The target was the addiction module antidote protein of the HigA family, with this sequence: MKQATRKPTTVGDILLYEYLEPLELKINELAEILHVHRNTVSALVNNNRKLTMDMAYRLAKAFDTSVDFWINLQTAVDLWEVENDMRVQEELSRINTAEKFISQRNLNKKAA

The starting nanobody, numbered sequentially rather than by an antibody scheme, was: QVQLQESGGGLVQPGGSLRLSCAASGFDIIYVFMSWVRQAPGEGREWVSTISPMENTTYYADSVKGRFTIARDNVKNTLYLLMDSLKSDDTAVYYCARTAFGYRRIAYWGQGTQVTVSS

This is the structural model for those sequences.
Amino acid sequence: MKQATRKPTTVGDILLYEYLEPLELKINELAEILHVHRNTVSALVNNNRKLTMDMAYRLAKAFDTSVDFWINLQTAVDLWEVENDMRVQEELSRINTAEKFISQRNLNKKAA
Amino acid sequence: QVQLQESGGGLVQPGGSLRLSCAASGFDIIYVFMSWVRQAPGEGREWVSTISPMENTTYYADSVKGRFTIARDNVKNTLYLLMDSLKSDDTAVYYCARTAFGYRRIAYWGQGTQVTVSS
């Protein structure tokens, strides 16, 4: 299964290991570049906060990437988290198709 | 350990073709900018081509546009440079590079592979 057995690499890990470390760029220096507080960058790097659209645009500008690059990284993690959350999956299994709902609704209208 | 290993260079006549390969290990090439850079004898490094992370957006130096094609295989974690219509001016050591800011900063690069175009 494609992503079922391993969590995708997070935005924070990509930012730290593929951008900050190779460039020898410190968290406070990136915060200065992005015009944000150090805690904002730190929280993203440490995986304590998810990527926001605002931060995606700032990172794309700073690193000459597309915005979609950063958004797609976060989306992959979000999708994996839903697919691997047993509580969420159990709740989703209780959702019937809209077709099933409509069929029952139409049967109730006839009986009435 | 980050490693980049180029291969596929050689001696070729003008007008010929070569495909260079770069096997990457220690990171996934899909998450970063990957570039080809070349260095002719006695000259500085010249940027050749770049491919963007996760997207297949490609960029080329004017000197190679229309003749060279950069590509990657994410399953094999391998970068390619397809070189057509080779000229003597293309003679150089070609390096695969992991770059930042598009192509402006090389974070890691390989040992290089020699391409020689001569009659």

All the structures and binding outcomes here were predicted by computer, and none was measured in an experiment.

The first step was Met54Phe, which put an aromatic ring in place of a flexible side chain in the binder's CDR2. The starting design had no reliable placement on the target, so Met54 had no known partners. The variant came out behind in the prediction. Its placement was also uncertain, leaving no contacts to explain the result, and the start remained the incumbent.

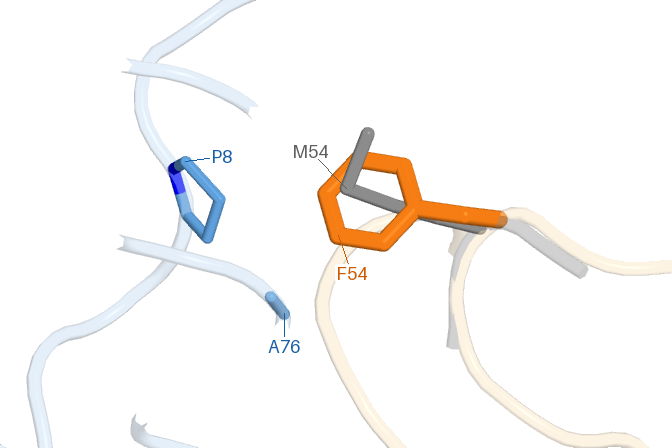
Met54Phe is shown near target Pro8 and Ala76, with the old binder laid onto the new pose, the old side chain gray, the new one orange and target residues blue. In every panel, a dashed line is a polar contact in that particular model; a bond that most other predictions lack is treated as absent in the text.

The next step combined Met54Phe with Phe33Tyr in CDR1 and Tyr103Pro in CDR3, again with no known contacts for the old residues. This was a poorer predicted binder than the start. It found no dependable pose, and the loss could not be assigned to any one substitution.

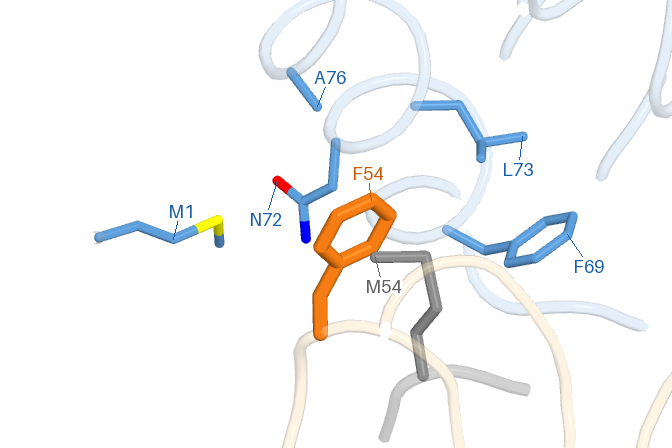
Met54Phe is shown with target Met1, Phe69, Asn72, Leu73 and Ala76.

Met54Phe was then joined by Ala100Leu and Ala107Val, which enlarged two CDR3 alanines whose partners were likewise unknown. The modelled interface improved, and all three substitutions entered the incumbent. The binder now had a defined pose: its Phe54 lay against target Phe69, Asn72 and Leu73, its Leu100 against target Tyr19 and Leu23, and its Val107 against target Pro22. Added hydrophobic contact with these helical residues may have settled the complex, though no single substitution could take the credit.

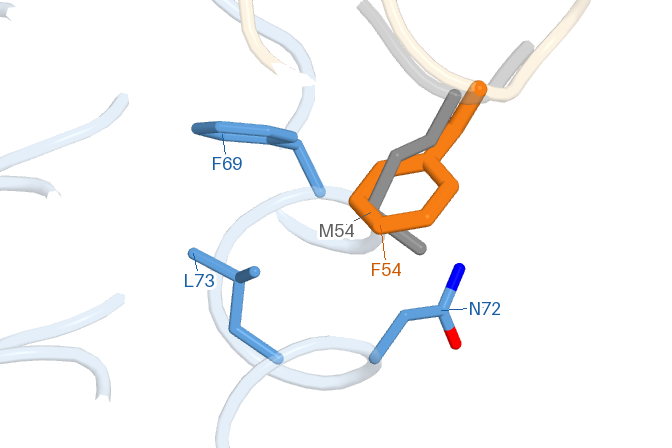
Met54Phe appears beside target Phe69, Asn72 and Leu73.

Val32Pro in CDR1 came next, with Leu100Ile and Phe101Gly in CDR3. Val32 had touched target Glu18, Leu100 target Tyr19 and Leu23, and Phe101 target Leu23 and Phe63. The prediction put this variant far behind the incumbent, with no trustworthy pose. Removing a ring from a hydrophobic patch was one plausible cause, but proline or a β-branched isoleucine could also have distorted a loop.

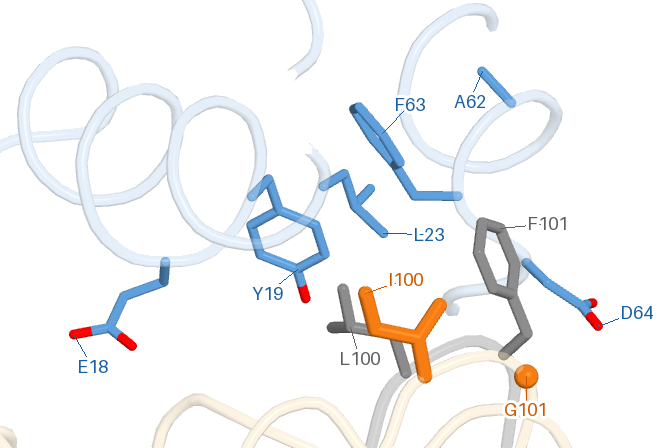
Leu100Ile and Phe101Gly are laid onto the earlier design's pose, among target Glu18, Tyr19, Leu23, Ala62, Phe63 and Asp64.

Another step grouped Tyr31His in CDR1, Glu55Leu in CDR2 and Leu100Ile. Tyr31 had rested on target Thr9, Ile14 and Leu73, Glu55 had sat near the like charge of target Asp68, and Leu100 had met target Tyr19 and Leu23. The modelled interface deteriorated sharply, and the pose became uncertain. Any relief of charge repulsion was apparently outweighed, perhaps by the smaller ring at 31 or the altered branching at 100.

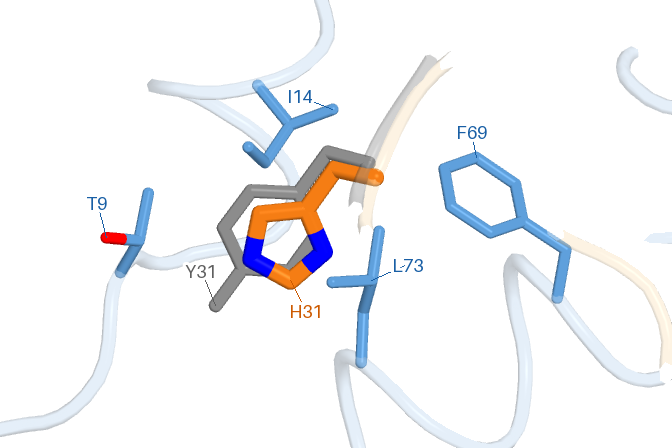
Tyr31His is laid onto the earlier design's pose, beside target Thr9, Ile14, Phe69 and Leu73.

Phe27His and Tyr31Asn in CDR1 were then tried with Arg105Met in CDR3. Phe27 had grazed target Glu18, Tyr31 had covered the patch around target Ile14, and Arg105 had leaned on target Leu23. Together they were predicted to destabilize the complex severely. No clear pose emerged. A short, polar asparagine seemed ill suited to that largely hydrophobic patch, although its effect was not isolated.

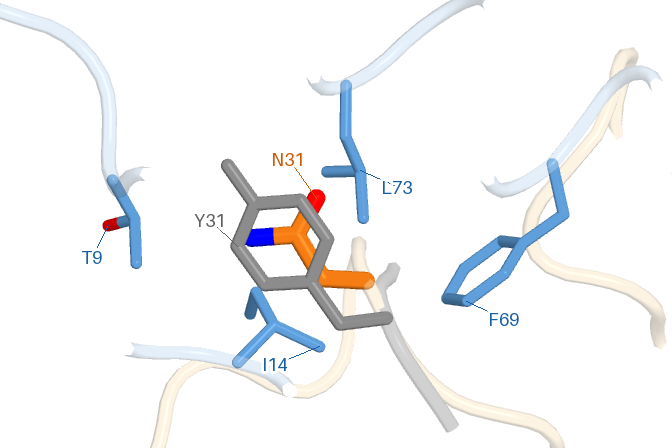
Tyr31Asn is drawn with target Thr9, Ile14, Phe69 and Leu73.

The following step made Tyr31Ile and Val32Arg in CDR1 and Arg98His in CDR3. Tyr31 had occupied the same patch, while Val32 had touched target Glu18 and Arg98 had formed a salt bridge with it. The variant was a poorer predicted binder and could not be placed reliably. Histidine, shorter and mostly uncharged, probably could not replace that bridge, but either CDR1 change may also have contributed.

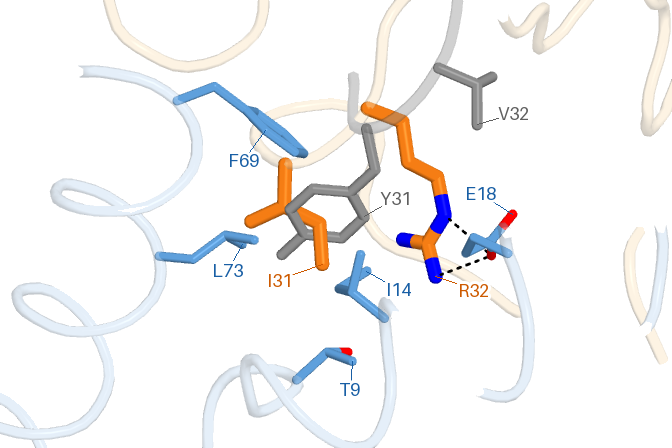
Tyr31Ile and Val32Arg appear with target Thr9, Ile14, Glu18, Phe69 and Leu73.

Val107Leu lengthened the CDR3 side chain that lay on target Pro22. The prediction was essentially unchanged, and the incumbent kept valine. Leucine reached the same proline and nothing new, suggesting that either aliphatic residue sufficed to cover it.

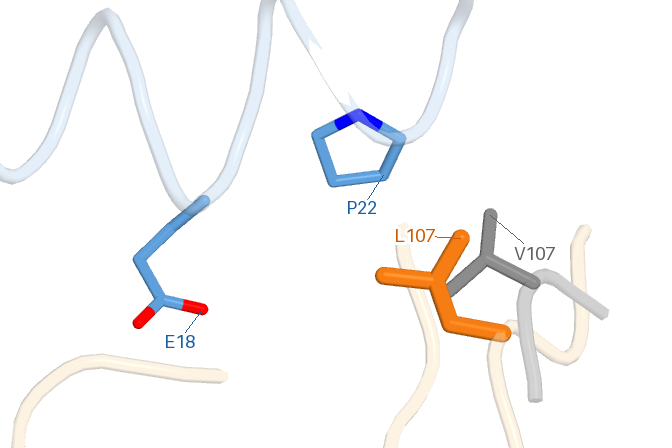
Val107Leu is shown with target Glu18 and Pro22.

Phe54Gly removed the CDR2 ring that had contacted target Phe69, Asn72 and Leu73. This variant came out far ahead in the prediction and became the incumbent. Gly54 only brushed target Phe69, but binder Tyr31 gained a backbone hydrogen bond to target Tyr19, and binder Phe33 settled against target Thr65. The bulky ring may have kept CDR1 from seating fully, or glycine may have allowed a more suitable CDR2 turn. Either way, a residue with extensive contacts had not been the best choice for its position.

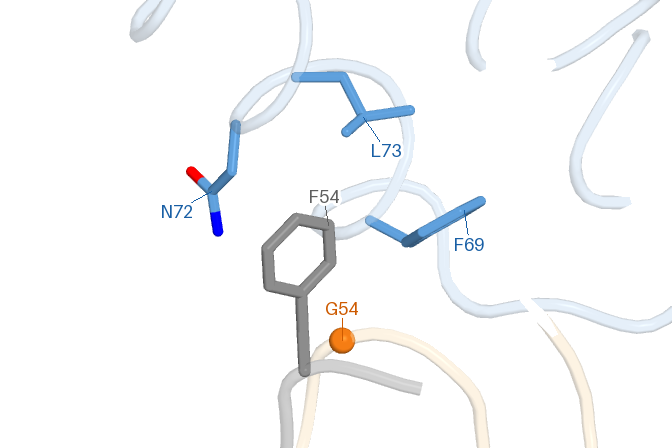
Phe54Gly is drawn beside target Phe69, Asn72 and Leu73.

Val32Phe enlarged a CDR1 residue that now made only glancing contact with target Glu18 and Tyr19. The result was a much poorer predicted binder, without a dependable pose. Light contact need not mean spare room, and the ring probably crowded either the interface or its own loop.

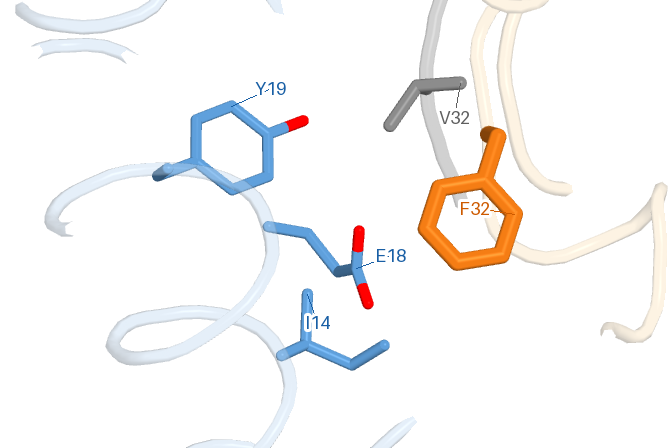
Val32Phe appears with target Ile14, Glu18 and Tyr19.

Pro53Thr replaced a CDR2 proline that rested against target Phe69. The modelled interface deteriorated. Threonine still met the same ring, so the contacts did not explain the loss, though proline's rigidity may have helped to shape the loop.

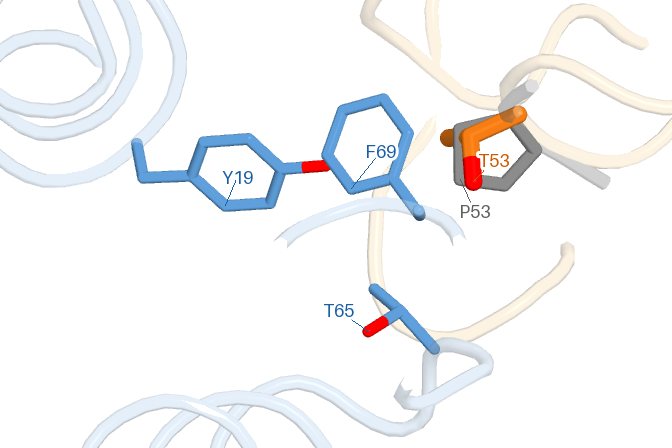
Pro53Thr is shown with target Tyr19, Thr65 and Phe69.

Arg105Gly took away the CDR3 side chain lying along target Leu23. It was predicted to destabilize the complex. Glycine made no lasting contact, and the effects spread along the loop: binder Leu100 lost target Tyr19, binder Phe101 shifted from target Leu23 to Asp64, and binder Arg104 lost its salt bridge to target Asp64. This pattern suggested that glycine had loosened or reshaped CDR3.

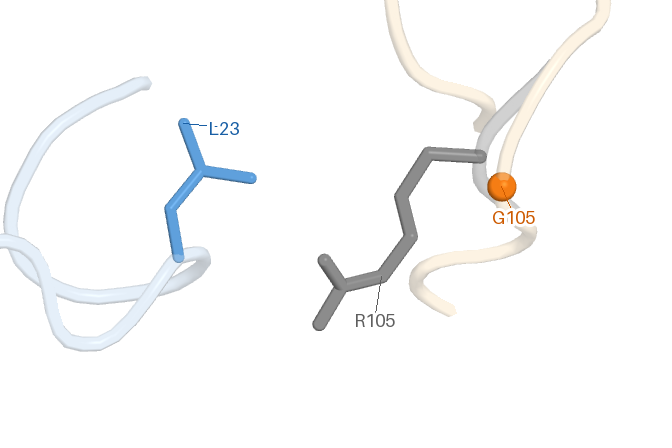
Arg105Gly is drawn next to target Leu23.

Phe101Thr put a small polar residue where a CDR3 ring had spanned target Leu23 and Phe63. The variant fell behind in the prediction. Threonine touched target Phe63 and Asp64 but not Leu23, and binder Arg104 again lost its salt bridge. Binder Glu55 no longer sat near target Asp68, but that relief apparently did not repay the lost packing and charge pairing.

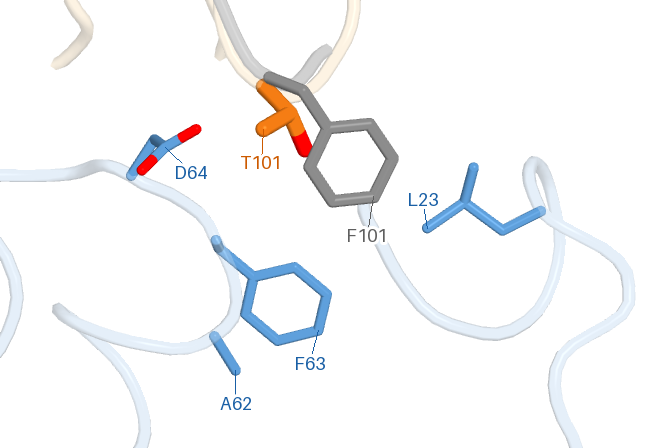
Phe101Thr appears among target Leu23, Ala62, Phe63 and Asp64.

Gly54Asn added a side chain where CDR2 had only skimmed target Phe69. This gave a poorer predicted binder, so glycine stayed. Asparagine made fuller contact with that target ring yet, like phenylalanine, ranked below glycine. The position seemed to need minimal bulk or glycine's backbone freedom.

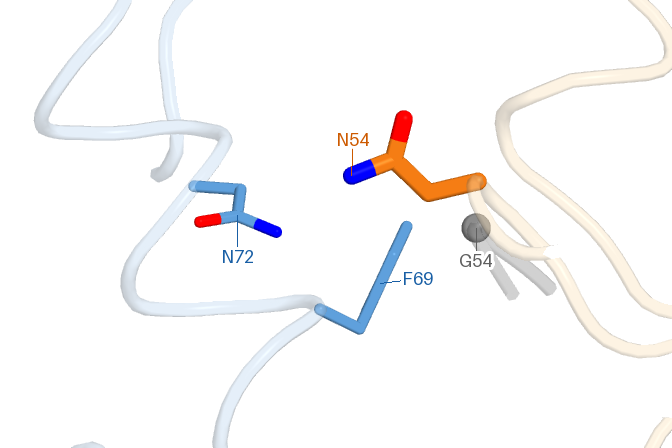
Gly54Asn is shown beside target Phe69 and Asn72.

Phe33Tyr added a hydroxyl to the CDR1 ring that sat on target Thr65. The substitution was predicted to destabilize the complex. Tyrosine made only faint contact with target Asp64, Thr65 and Ser66, so the hydroxyl may have displaced the ring without earning a hydrogen bond in return.

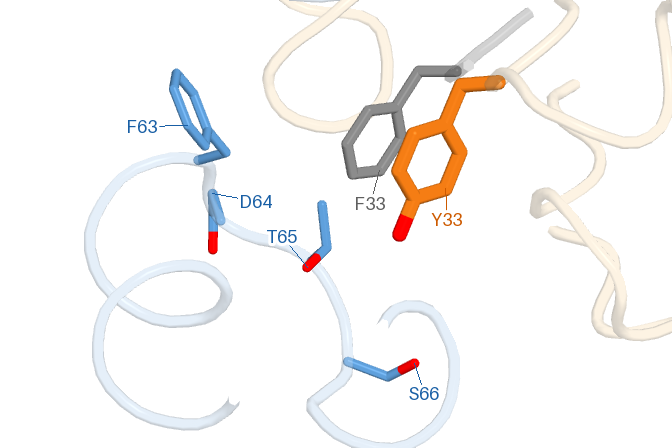
Phe33Tyr is drawn with target Phe63, Asp64, Thr65 and Ser66.

Leu100Ala restored the starting residue in CDR3, trimming a side chain that had contacted target Tyr19 and Leu23. The modelled interface improved, and this variant became the incumbent. Alanine just reached target Leu23, and binder Arg105 no longer lay against that residue. The reduced contacts did not account for the gain, although a smaller residue may have eased crowding in the loop.

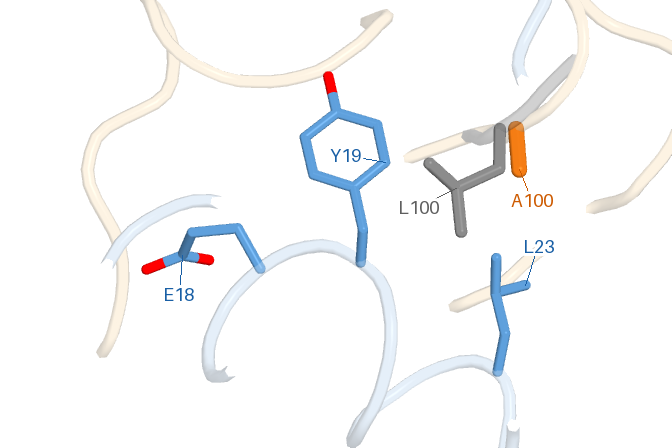
Leu100Ala appears with target Glu18, Tyr19 and Leu23.

Tyr31Trp enlarged the CDR1 residue whose ring covered target Ile14 and Leu73 and whose backbone bonded to target Tyr19. The variant came out about level in the prediction, and tyrosine was retained. Tryptophan kept the hydrogen bond and the Ile14 contact while trading target Leu73 for Thr9 and Glu18, and binder Ala100 sat more firmly on target Leu23. Either large aromatic seemed able to serve here.

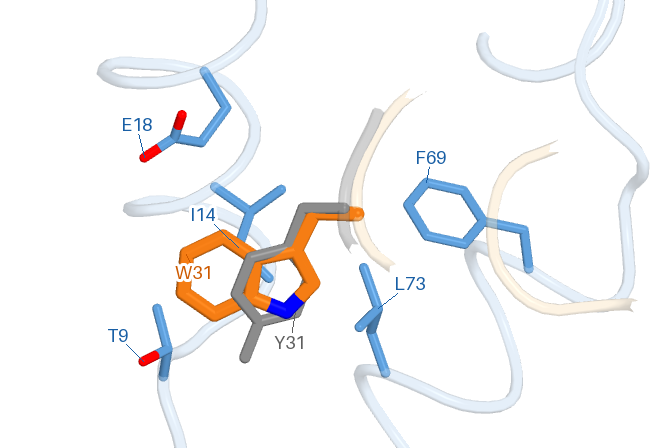
Tyr31Trp is shown among target Thr9, Ile14, Glu18, Phe69 and Leu73.

The best design overall was the incumbent left by Leu100Ala: QVQLQESGGGLVQPGGSLRLSCAASGFDIIYVFMSWVRQAPGEGREWVSTISPGENTTYYADSVKGRFTIARDNVKNTLYLLMDSLKSDDTAVYYCARTAFGYRRIVYWGQGTQVTVSS

It differed from the start only by Met54Gly and Ala107Val, yet it was a far better predicted binder, with a confidently modelled interface.

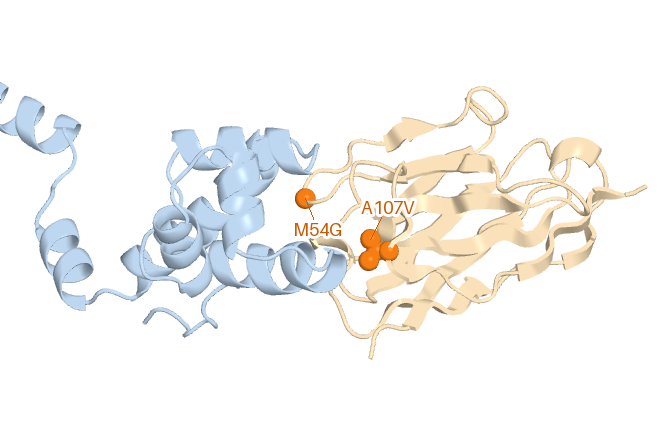
The whole final complex is shown with the target pale blue, the binder pale orange and the side chains that differ from the start as orange spheres.

Taken together, the predictions favored aromatic side chains on the target's hydrophobic helical surface. Binder position 31 suited tyrosine or tryptophan over target Ile14, with a backbone hydrogen bond to target Tyr19. Binder Phe101, on target Leu23 and Phe63, was preferred to threonine, and binder Phe33, on the target loop at Asp64 and Thr65, was preferred to tyrosine. Polar contacts completed the interface: binder Arg98 held both the charge and the backbone of target Glu18, binder Arg104 paired with target Asp64, and binder Glu55 hydrogen-bonded to target Ser66. None of those polar residues was varied alone, so their individual worth remained an inference.

Elsewhere on the binder, the predictions favored compact residues: proline at 53 against target Phe69, glycine at 54, valine at 32, alanine at 100, and valine or leucine at 107 over target Pro22. They disfavored added bulk at 32, 54 and 100, glycine at 105, and the combinations that removed the large ring at 31. Extra contact from one side chain did not ensure better predicted binding, and the favored designs appeared to be those that left the aromatic residues and salt bridges room to settle together.